The surface this binder covers on Maturase K from Rotaria sp. Silwood2 (possibly a single domain of the protein) is a sheet of strands, bordered by a loop and a short helical stretch. It mixes aromatic and aliphatic side chains with polar ones. Our starting point is a helical minibinder of 81 residues.

Target sequence: MMFKQLIRQFFSNKSQLTCLRFDIADDNSPINIHQCLTLSPHPSSSSIFNKAQYCCLTLRHLYIYLKYTYFLEQLVEYIPNIERLSVIFKRRMDFEPRSKSTIEALIKSNGNWFEKVPKMNYLTLKVFVKKHLEFAYLKWLLNNLNHIQKFKLHLQIYRMYSSSDIMIKEYVVDANFIRQYCMPDIMINMIDFQFYIVSECQLLLNNIENIINSFKIHQCFLNHHWTNVTCFYDPLMSYQHLSSSTVNTLQFMNGLQ

Starting binder: GDADVVRSLYRRVSDGEKLSKEQYQSFFDAAEKLSGELLEAAVHLYAFAIELNIQVHGDEREYEEAKRLFKRLLEKYKEAS

Here is the predicted structure of the unmutated complex.
Amino acid sequence: MMFKQLIRQFFSNKSQLTCLRFDIADDNSPINIHQCLTLSPHPSSSSIFNKAQYCCLTLRHLYIYLKYTYFLEQLVEYIPNIERLSVIFKRRMDFEPRSKSTIEALIKSNGNWFEKVPKMNYLTLKVFVKKHLEFAYLKWLLNNLNHIQKFKLHLQIYRMYSSSDIMIKEYVVDANFIRQYCMPDIMINMIDFQFYIVSECQLLLNNIENIINSFKIHQCFLNHHWTNVTCFYDPLMSYQHLSSSTVNTLQFMNGLQ
Amino acid sequence: GDADVVRSLYRRVSDGEKLSKEQYQSFFDAAEKLSGELLEAAVHLYAFAIELNIQVHGDEREYEEAKRLFKRLLEKYKEAS
């Protein structure tokens, strides 16, 4: 059972919680968790709400399902001592209610998240991406968290279309792609990076060997010893499956053996 | 055929649908009849479907039978490879 007032108490400065898991984050549920965790009742109102009243100072681990990206941006304002954050964006990164131009301006800015969540050291992120802007947002997000030590990424990439509904961009998901979109530009403290990426593959002639070898020659992956990857073609869905070693598959299967 | 069943059920999960116990059984039944590269793909898609349904729709305990079926599917794949 979750009520707005109870959830807001979890994120108050009087809370004693150290670990929290929200398994309900859907607009279709009887409890809309995103509305419950919007800690400013009316930003346009003349009421002054002390942000310190709504910060959970004890929360260290949070596992949450989100629909809207703006909620993640608000959430980091209220969990200053977070150490481990696991976020699952449901079907895609949804930018509502914000316009495309607002997001384009946002991703050029510095979110200053190190000052907001300086103790965060472990991020797990599950995302579905359909559009280029969502990749740009993901990159911006990671640049704001470039101080984390451990990053686990589950990414599913759908086919992309232009405004004319003709697909004009096709990503070759290799080491260069991962470096460009799935990692911060500057990695201060990262020692553990795990990924499982599923993407639509237009051609079987995307050379699996070339993709695997791209990690063996790319300087970033060489320097961190992240050169061993698994890549295979899925004839059922015409997907490319790319993982850092067997981590994602083994983690899911661990409890099944 | 069997490949079409697997594709259809996985696409429904990837679109956000929660599959029933009966649909996971149908998914397993179709996947089990596949071989070679198709079976390998179906093993991964089955695991992903369970993971996606748990991640999006919640209660991991609802998927214990689907997980048991996955273990049987994985064993068949290991025997075939």
């Amino acid at each position: 059972m979750m009520f707005k007032q109870l959830i807001r108490q979890f994120f108050s400065n009087k809370s004693q919680l150290t670990c929290l898991r929200f398994d309900i984050a859907d607009d279709n549920s009887p409890i809309n968790i995103h509305q419950c965790l919007t800690l400013s009742p009316h930003p346009s109102s003349s009421s002054i709400f002390n942000k310190a009243q709504y910060c959970c100072l004890t929360l260290r681990h949070l596992y949450i399902y989100l629909k809207y990206t703006y909620f993640l941006e608000q959430l980091v304002e209220y969990i200053p001592n977070i150490e481990r954050l696991s976020v699952i964006f449901k079907r895609r990164m949804d930018f509502e209610p914000r316009s495309k131009s607002t997001i384009e301006a946002l991703i050029k800015s510095n979110g200053n998240w190190f000052e907001k969540v300086p103790k965060m050291n472990y991020l797990t992120l599950k995302v579905f991406v359909k559009k280029h802007l969502e990749f740009a947002y993901l990159k911006w997000l990671l640049n704001n968290l470039n101080h984390i030590q451990k990053f686990k990424l589950h990414l599913q990439i759908y086919r992309m279309y232009s405004s004319s509904d003709i697909m004009i961009k096709e990503y070759v998901v290799d080491a260069n792609f991962i470096r460009q979109y799935c990692m911060p530009d500057i990695m201060i403290n990262m020692i553990d990076f795990q990924f499982y990426i599923v993407s639509e593959c237009q051609l079987l002639l995307n050379n699996i060997e070339n993709i695997i070898n791209s990690f063996k020659i790319h300087q970033c992956f060489l320097n961190h010893h992240w050169t061993n990857v698994t890549c295979f073609y899925d004839p059922l869905m015409s997907y490319q499956h790319l993982s850092s070693s067997t981590v994602n598959t083994l983690q899911f299967m661990n409890g099944l053996q | 055929g069997d490949a079409d069943v697997v594709r259809s059920l996985y696409r429904r999960v990837s679109d956000g649908e929660k599959l029933s116990k009966e649909q996971y059984q149908s998914f397993f039944d179709a996947a089990e009849k596949l071989s070679g590269e198709l079976l390998e793909a179906a093993v991964h898609l089955y695991a992903f479907a369970i993971e996606l349904n748990i991640q999006v729709h919640g209660d991991e305990r609802e998927y214990e039978e689907a997980k048991r079926l996955f273990k049987r599917l994985l064993e068949k794949y290991k025997e075939a490879s």

All structures and binding effects here are computed from a model of the interface, and none is measured. Each variant is made from the best design so far, the parent, and is compared with it. Replacements are always in the binder.

The replacement p.His44Phe is predicted to improve affinity for the target. Position 44, in helix 3, lies against target Phe232 before and after, although the binder shifts its pose. A nonpolar ring plausibly suits this aromatic neighbor better than a polar imidazole does. This variant becomes the parent.

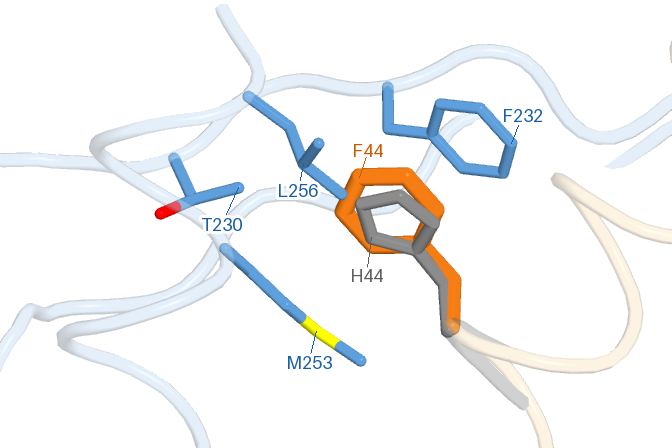
The p.His44Phe site near target Phe232 and Met253, with the old binder overlaid on the new pose; in the close-ups, old side chains are gray, new ones orange and target residues blue. The close-ups each come from a single predicted structure, whose polar contacts are dashed; some don't hold up in repeat predictions, and the text doesn't count them.

The combination p.Leu34Ala + p.Phe44Tyr + p.Leu45Phe + p.Lys78Gln seems, in the model, to hurt binding badly. The pose shifts, and Tyr44 leaves target Phe232 to hydrogen-bond with His154 and Gln156. Phe45 trades target Asp234 for Tyr239, while binder Tyr10 loses its hold on Tyr196, Met237 and Tyr239. Positions 34 and 78 make marginal contact at most. New hydrogen bonds need not compensate for disturbed packing.

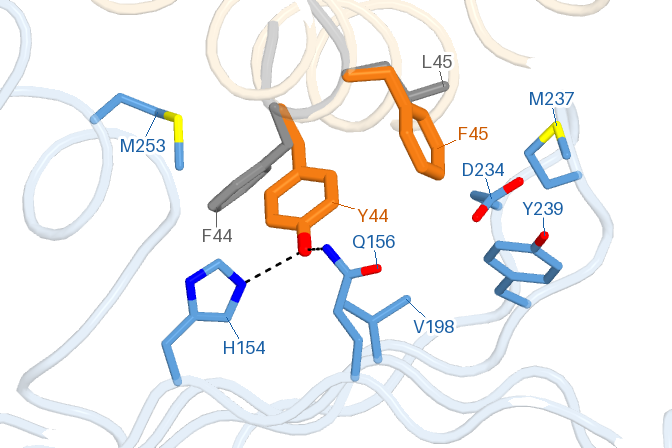
The p.Phe44Tyr + p.Leu45Phe sites with target His154, Gln156, Met237 and Tyr239, the old binder overlaid on the new pose.

For the p.Arg7Ile variant, predicted binding deteriorates sharply. In the parent, Arg7 of helix 1 rests against target Leu236 and Met237; with isoleucine, the model cannot place the binder reliably. Arginine's long, flexible stem may fit this loop in a way that a short, branched side chain cannot.

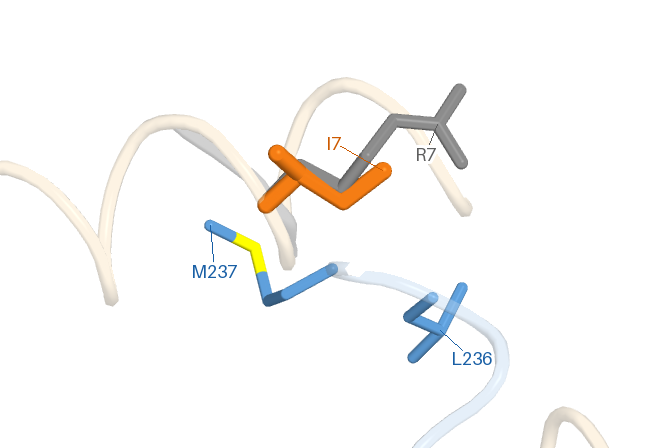
The p.Arg7Ile variant overlaid on the parent's pose, beside target Leu236 and Met237.

The computed verdict on p.Glu51Leu is an equivalent binder. Glu51, in helix 3, has no persistent target contact in this parent, and leucine only grazes target Phe252. With little contact lost or gained, the parent stays.

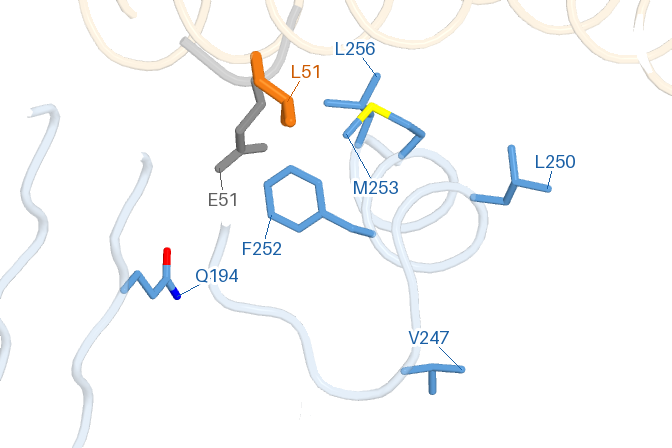
The p.Glu51Leu site with target Val247, Leu250 and Phe252.

With p.Asp15Leu + p.Ala41Leu included, the binder is expected to fall far short of the parent. Asp15 only brushes target Phe128, whereas Ala41 in helix 3 nestles against Phe232, Pro235 and Leu236. The variant has no dependable pose. Crowding at 41 is a reasonable suspect, though the replacements are not tested separately.

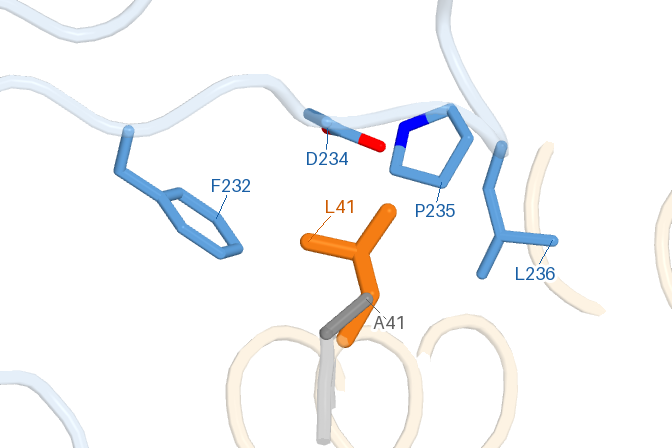
The p.Ala41Leu site with target Phe232, Asp234, Pro235 and Leu236.

On its own, p.Ala41Glu greatly weakens predicted affinity. Again no reliable complex emerges. Glutamate brings bulk and charge to a spot where a methyl group meets nonpolar target residues, and the target's acidic Asp234 is nearby, so both size and charge may count against it.

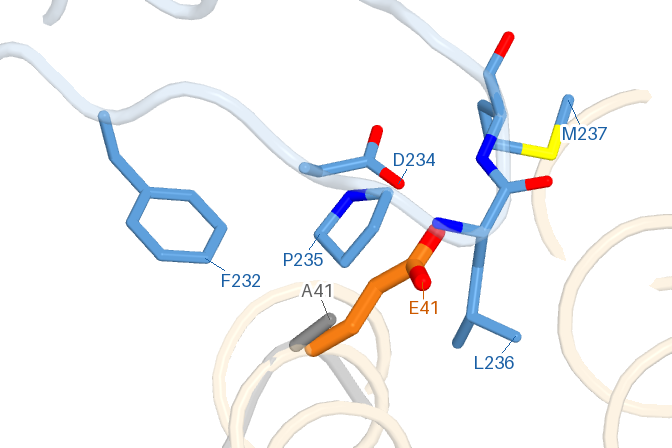
The p.Ala41Glu variant overlaid on the parent's pose, with target Phe232, Asp234, Pro235 and Leu236.

The replacement p.Phe70Ser seems to matter little for modelled binding. Phe70, in helix 4, touches target Met253, and serine gives up that contact. This bit of packing apparently contributes little in the present parent, which is retained.

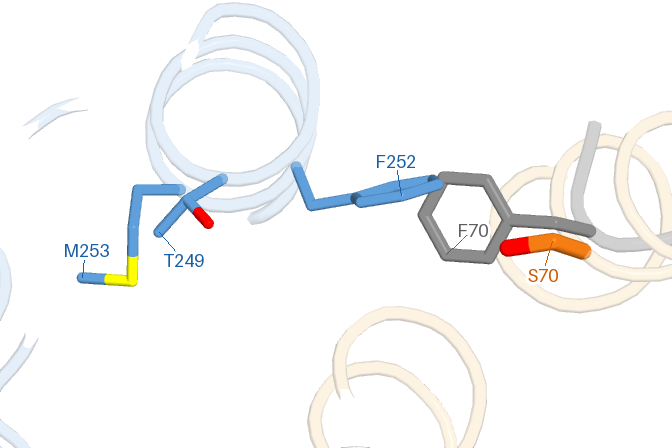
The p.Phe70Ser site facing target Thr249, Phe252 and Met253.

For p.Ala42Phe + p.Phe44Arg + p.Glu51Gln + p.Leu52Pro, binding probably deteriorates a great deal, according to the model. Arg44 still meets target Phe232, position 42 still skims Leu236, and Gln51 reaches Leu256. Pro52, however, loses leucine's packing against target His154 and Tyr196. The pose shifts, and binder Tyr10 and Ser14 lose their hydrogen bonds to Tyr196 and Gln156. Proline may distort helix 3, but the blame cannot be assigned to one replacement.

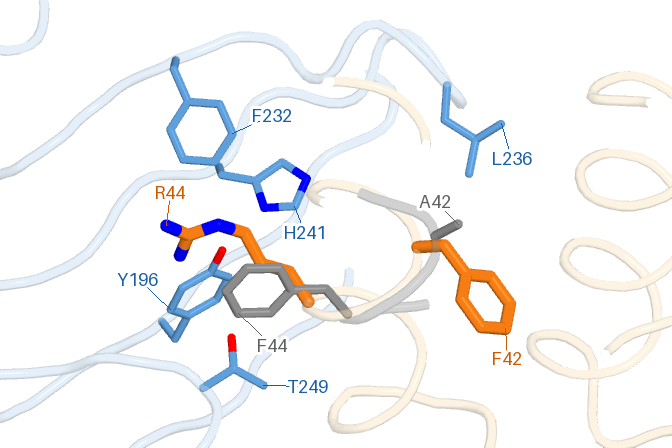
The p.Ala42Phe + p.Phe44Arg sites with target Phe232, Leu236 and His241, the old binder overlaid on the new pose.

The verdict on p.Arg7Tyr is a severely impaired binder, by prediction. Arginine's contacts with target Leu236 and Met237 give way to an uncertain pose. Since neither a branched nor an aromatic side chain serves here, arginine's flexibility or charge may matter more than hydrophobicity.

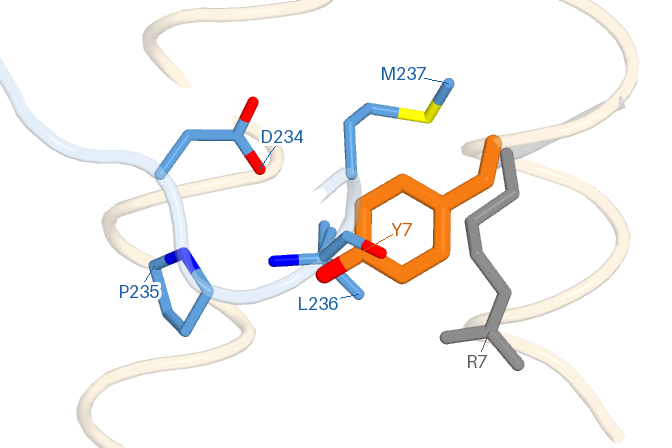
The p.Arg7Tyr variant overlaid on the parent's pose, beside target Asp234, Pro235, Leu236 and Met237.

Carrying p.Leu45Tyr + p.Gln55Glu, the binder should greatly underperform the parent in the model. These helix 3 positions originally contact target Asp234, Leu236 and Met237 (from Leu45) and Lys152 (from Gln55). The variant finds no trustworthy pose. Glutamate near a lysine looks reasonable, so suspicion falls on the bulky tyrosine, without proof.

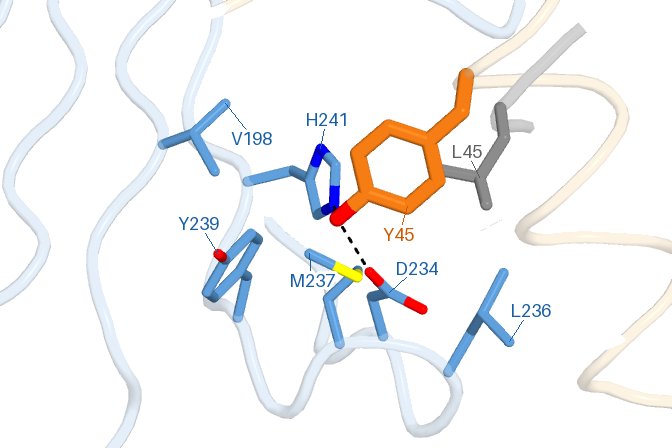
The p.Leu45Tyr site with target Asp234, Leu236, Met237 and Tyr239.

The set p.Val13Ala + p.Glu37Ala + p.Glu51Asp + p.Gln55Phe improves predicted affinity. Where Glu51 had no lasting partner, the shorter Asp51 lies against target Val247 and Thr249 and hydrogen-bonds to the threonine's side chain and backbone. Phe55 extends glutamine's contact with target Lys152 to Leu153, His154 and Gln194. Ala37 loosens the contact with Pro235, and position 13 stays off the interface. Positions 51 and 55 are the likely contributors, and all four replacements pass into the new parent.

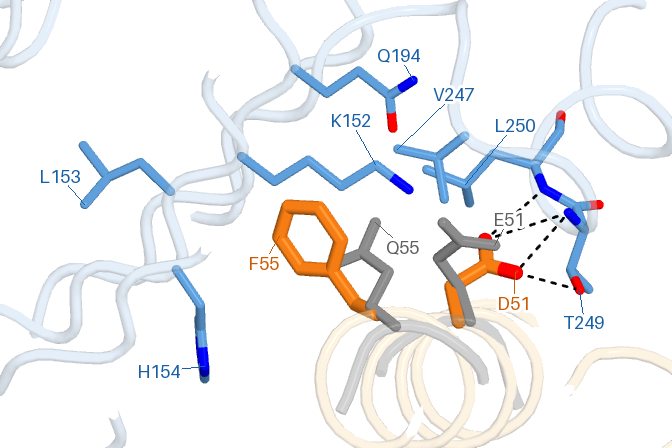
The p.Glu51Asp + p.Gln55Phe sites with target Lys152, His154, Val247 and Thr249.

The charge reversal p.Glu60Lys appears to make little difference to computed binding. Either side chain, in helix 4, makes only glancing contact with target Asn248, which probably explains the indifference. The replacement is not kept.

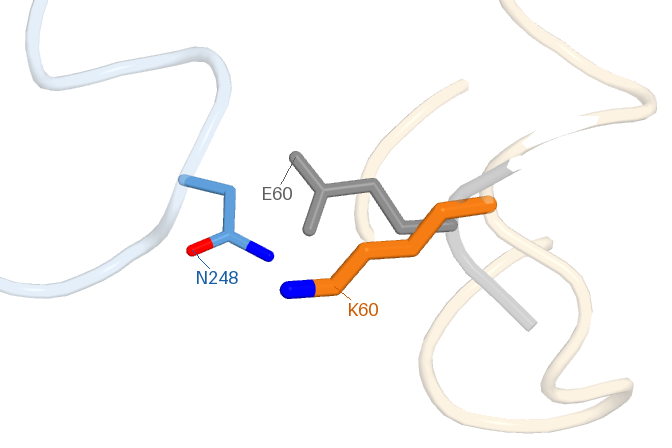
The p.Glu60Lys site beside target Asn248.

For p.Tyr10Thr + p.Leu38Tyr + p.Leu45Lys + p.Lys71Arg, predicted binding falls steeply. No reliable pose remains. In the parent, Tyr10 hydrogen-bonds to target Tyr196 and lies against Met237 and Tyr239, both leucines grip the loop around Leu236, and Lys71 meets Phe252. Shortening the tyrosine or placing a charge at 45 could each be costly.

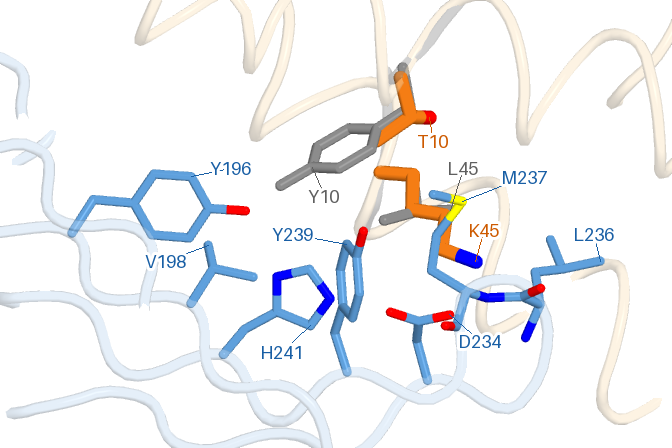
The p.Tyr10Thr + p.Leu45Lys sites with target Tyr196, Leu236, Met237 and Tyr239, the variant overlaid on the parent's pose.

The model judges p.Ala41Arg + p.Phe70Leu a much impaired binder. Alanine sits against target Asp234, Pro235 and Leu236, but arginine only skims Pro235. Leu70 keeps target Met253 while losing Thr249 and Phe252. Binder Val6 also leaves Leu236, and Tyr10 loses its bond to Tyr196. Since serine was tolerated at 70, albeit in an earlier parent, bulk at 41 is the likelier cause.

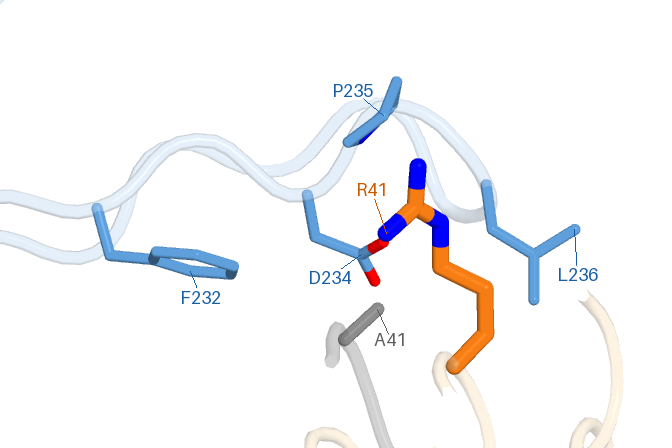
The p.Ala41Arg site with target Phe232, Asp234, Pro235 and Leu236.

With p.Arg7Ile + p.Asp15Glu + p.Ala41Leu + p.Ile50Tyr, the binder is predicted to trail the parent by a wide margin. Ile7 keeps target Leu236 but loses Met237, and Leu41 has no steady hold on the loop. The pose shifts, moving binder Tyr10 from Tyr196 and Tyr239 to Asp234 and His241. Tyr50 settles against target Thr249 and Glu15 brushes more of the sheet, but these gains seem too small to offset the losses.

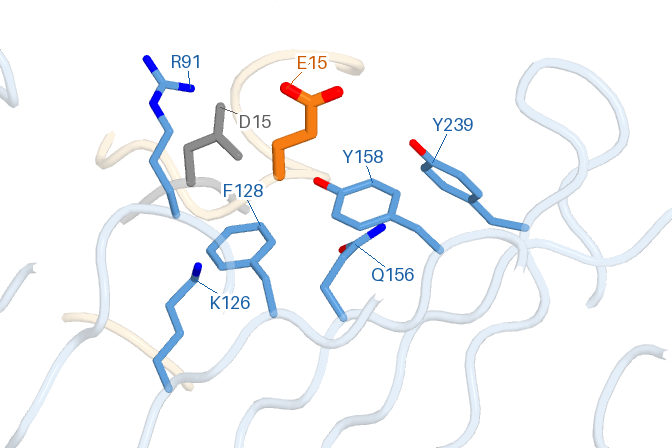
The p.Asp15Glu site with target Lys126, Phe128, Gln156 and Tyr158.

The pair p.Val56Glu + p.Glu79Lys improves affinity in the prediction. Val56, in helix 3, simply touches target Ile88. Glu56 keeps that contact and adds a salt bridge to Lys126, a hydrogen bond to Tyr65, and bonds from its backbone to Arg21 and Tyr63, although binder Gly16 loses its own bond to Tyr65. Position 79 has no steady target contact either way, so the fit of an acid to this polar, basic patch is the probable explanation. Both replacements carry forward.

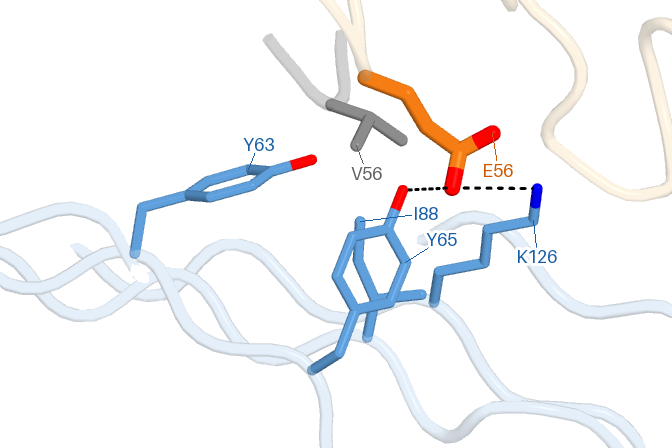
The p.Val56Glu site with target Tyr63, Tyr65, Ile88 and Lys126.

The combination p.Gly16Lys + p.Phe44Tyr + p.Phe48Arg + p.Asp51Ala seems very damaging to modelled binding. Arg48 keeps target Tyr196 but loses phenylalanine's contacts with His241 and Leu250, and it brings a positive charge close to Lys126. Ala51 forfeits the hydrogen bonds to Thr249, and Tyr44 loses Thr230. Lys16 gains a bond to the backbone of target Lys90, apparently too little to compensate. The parent stands.

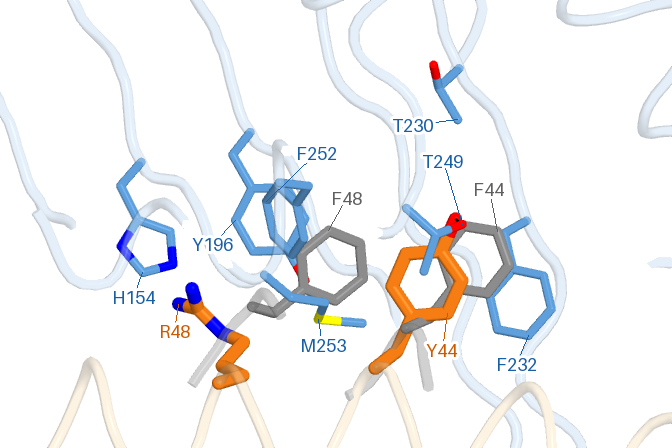
The p.Phe44Tyr + p.Phe48Arg sites with target Tyr196, Thr230, Phe232 and Met253.

The best design overall therefore carries p.Val13Ala + p.Glu37Ala + p.His44Phe + p.Glu51Asp + p.Gln55Phe + p.Val56Glu + p.Glu79Lys. It is predicted to bind far better than the starting binder, with a confidently modelled interface.

Final binder: GDADVVRSLYRRASDGEKLSKEQYQSFFDAAEKLSGALLEAAVFLYAFAIDLNIFEHGDEREYEEAKRLFKRLLEKYKKAS

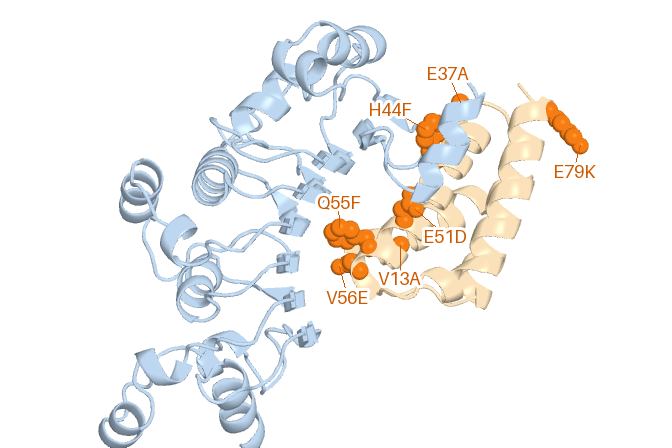
The final complex, with the target pale blue, the binder pale orange and side chains that differ from the start as orange spheres.

The predictions favor a binder that fits closely around the target's loop from Asp234 to Met237, using Arg7, a small Ala41, and leucines at 38 and 45. Beside it they favor aromatic side chains: Phe44 against target Phe232 and Met253, Phe48 against Tyr196 and His241, and Tyr10 bonded to Tyr196. Farther along helix 3, the preferred set is Asp51 for target Thr249, Leu52 and Phe55 across the sheet, and an acidic Glu56 for Lys126, though these were only changed alongside other positions.

The clearest things to avoid are isoleucine or tyrosine at 7 and glutamate at 41. Evidence from combined replacements also argues against other large residues at 41, aromatic or charged residues at 45, tyrosine or arginine at 44, arginine at 48 and proline at 52. Positions 60 and 70 appear more forgiving.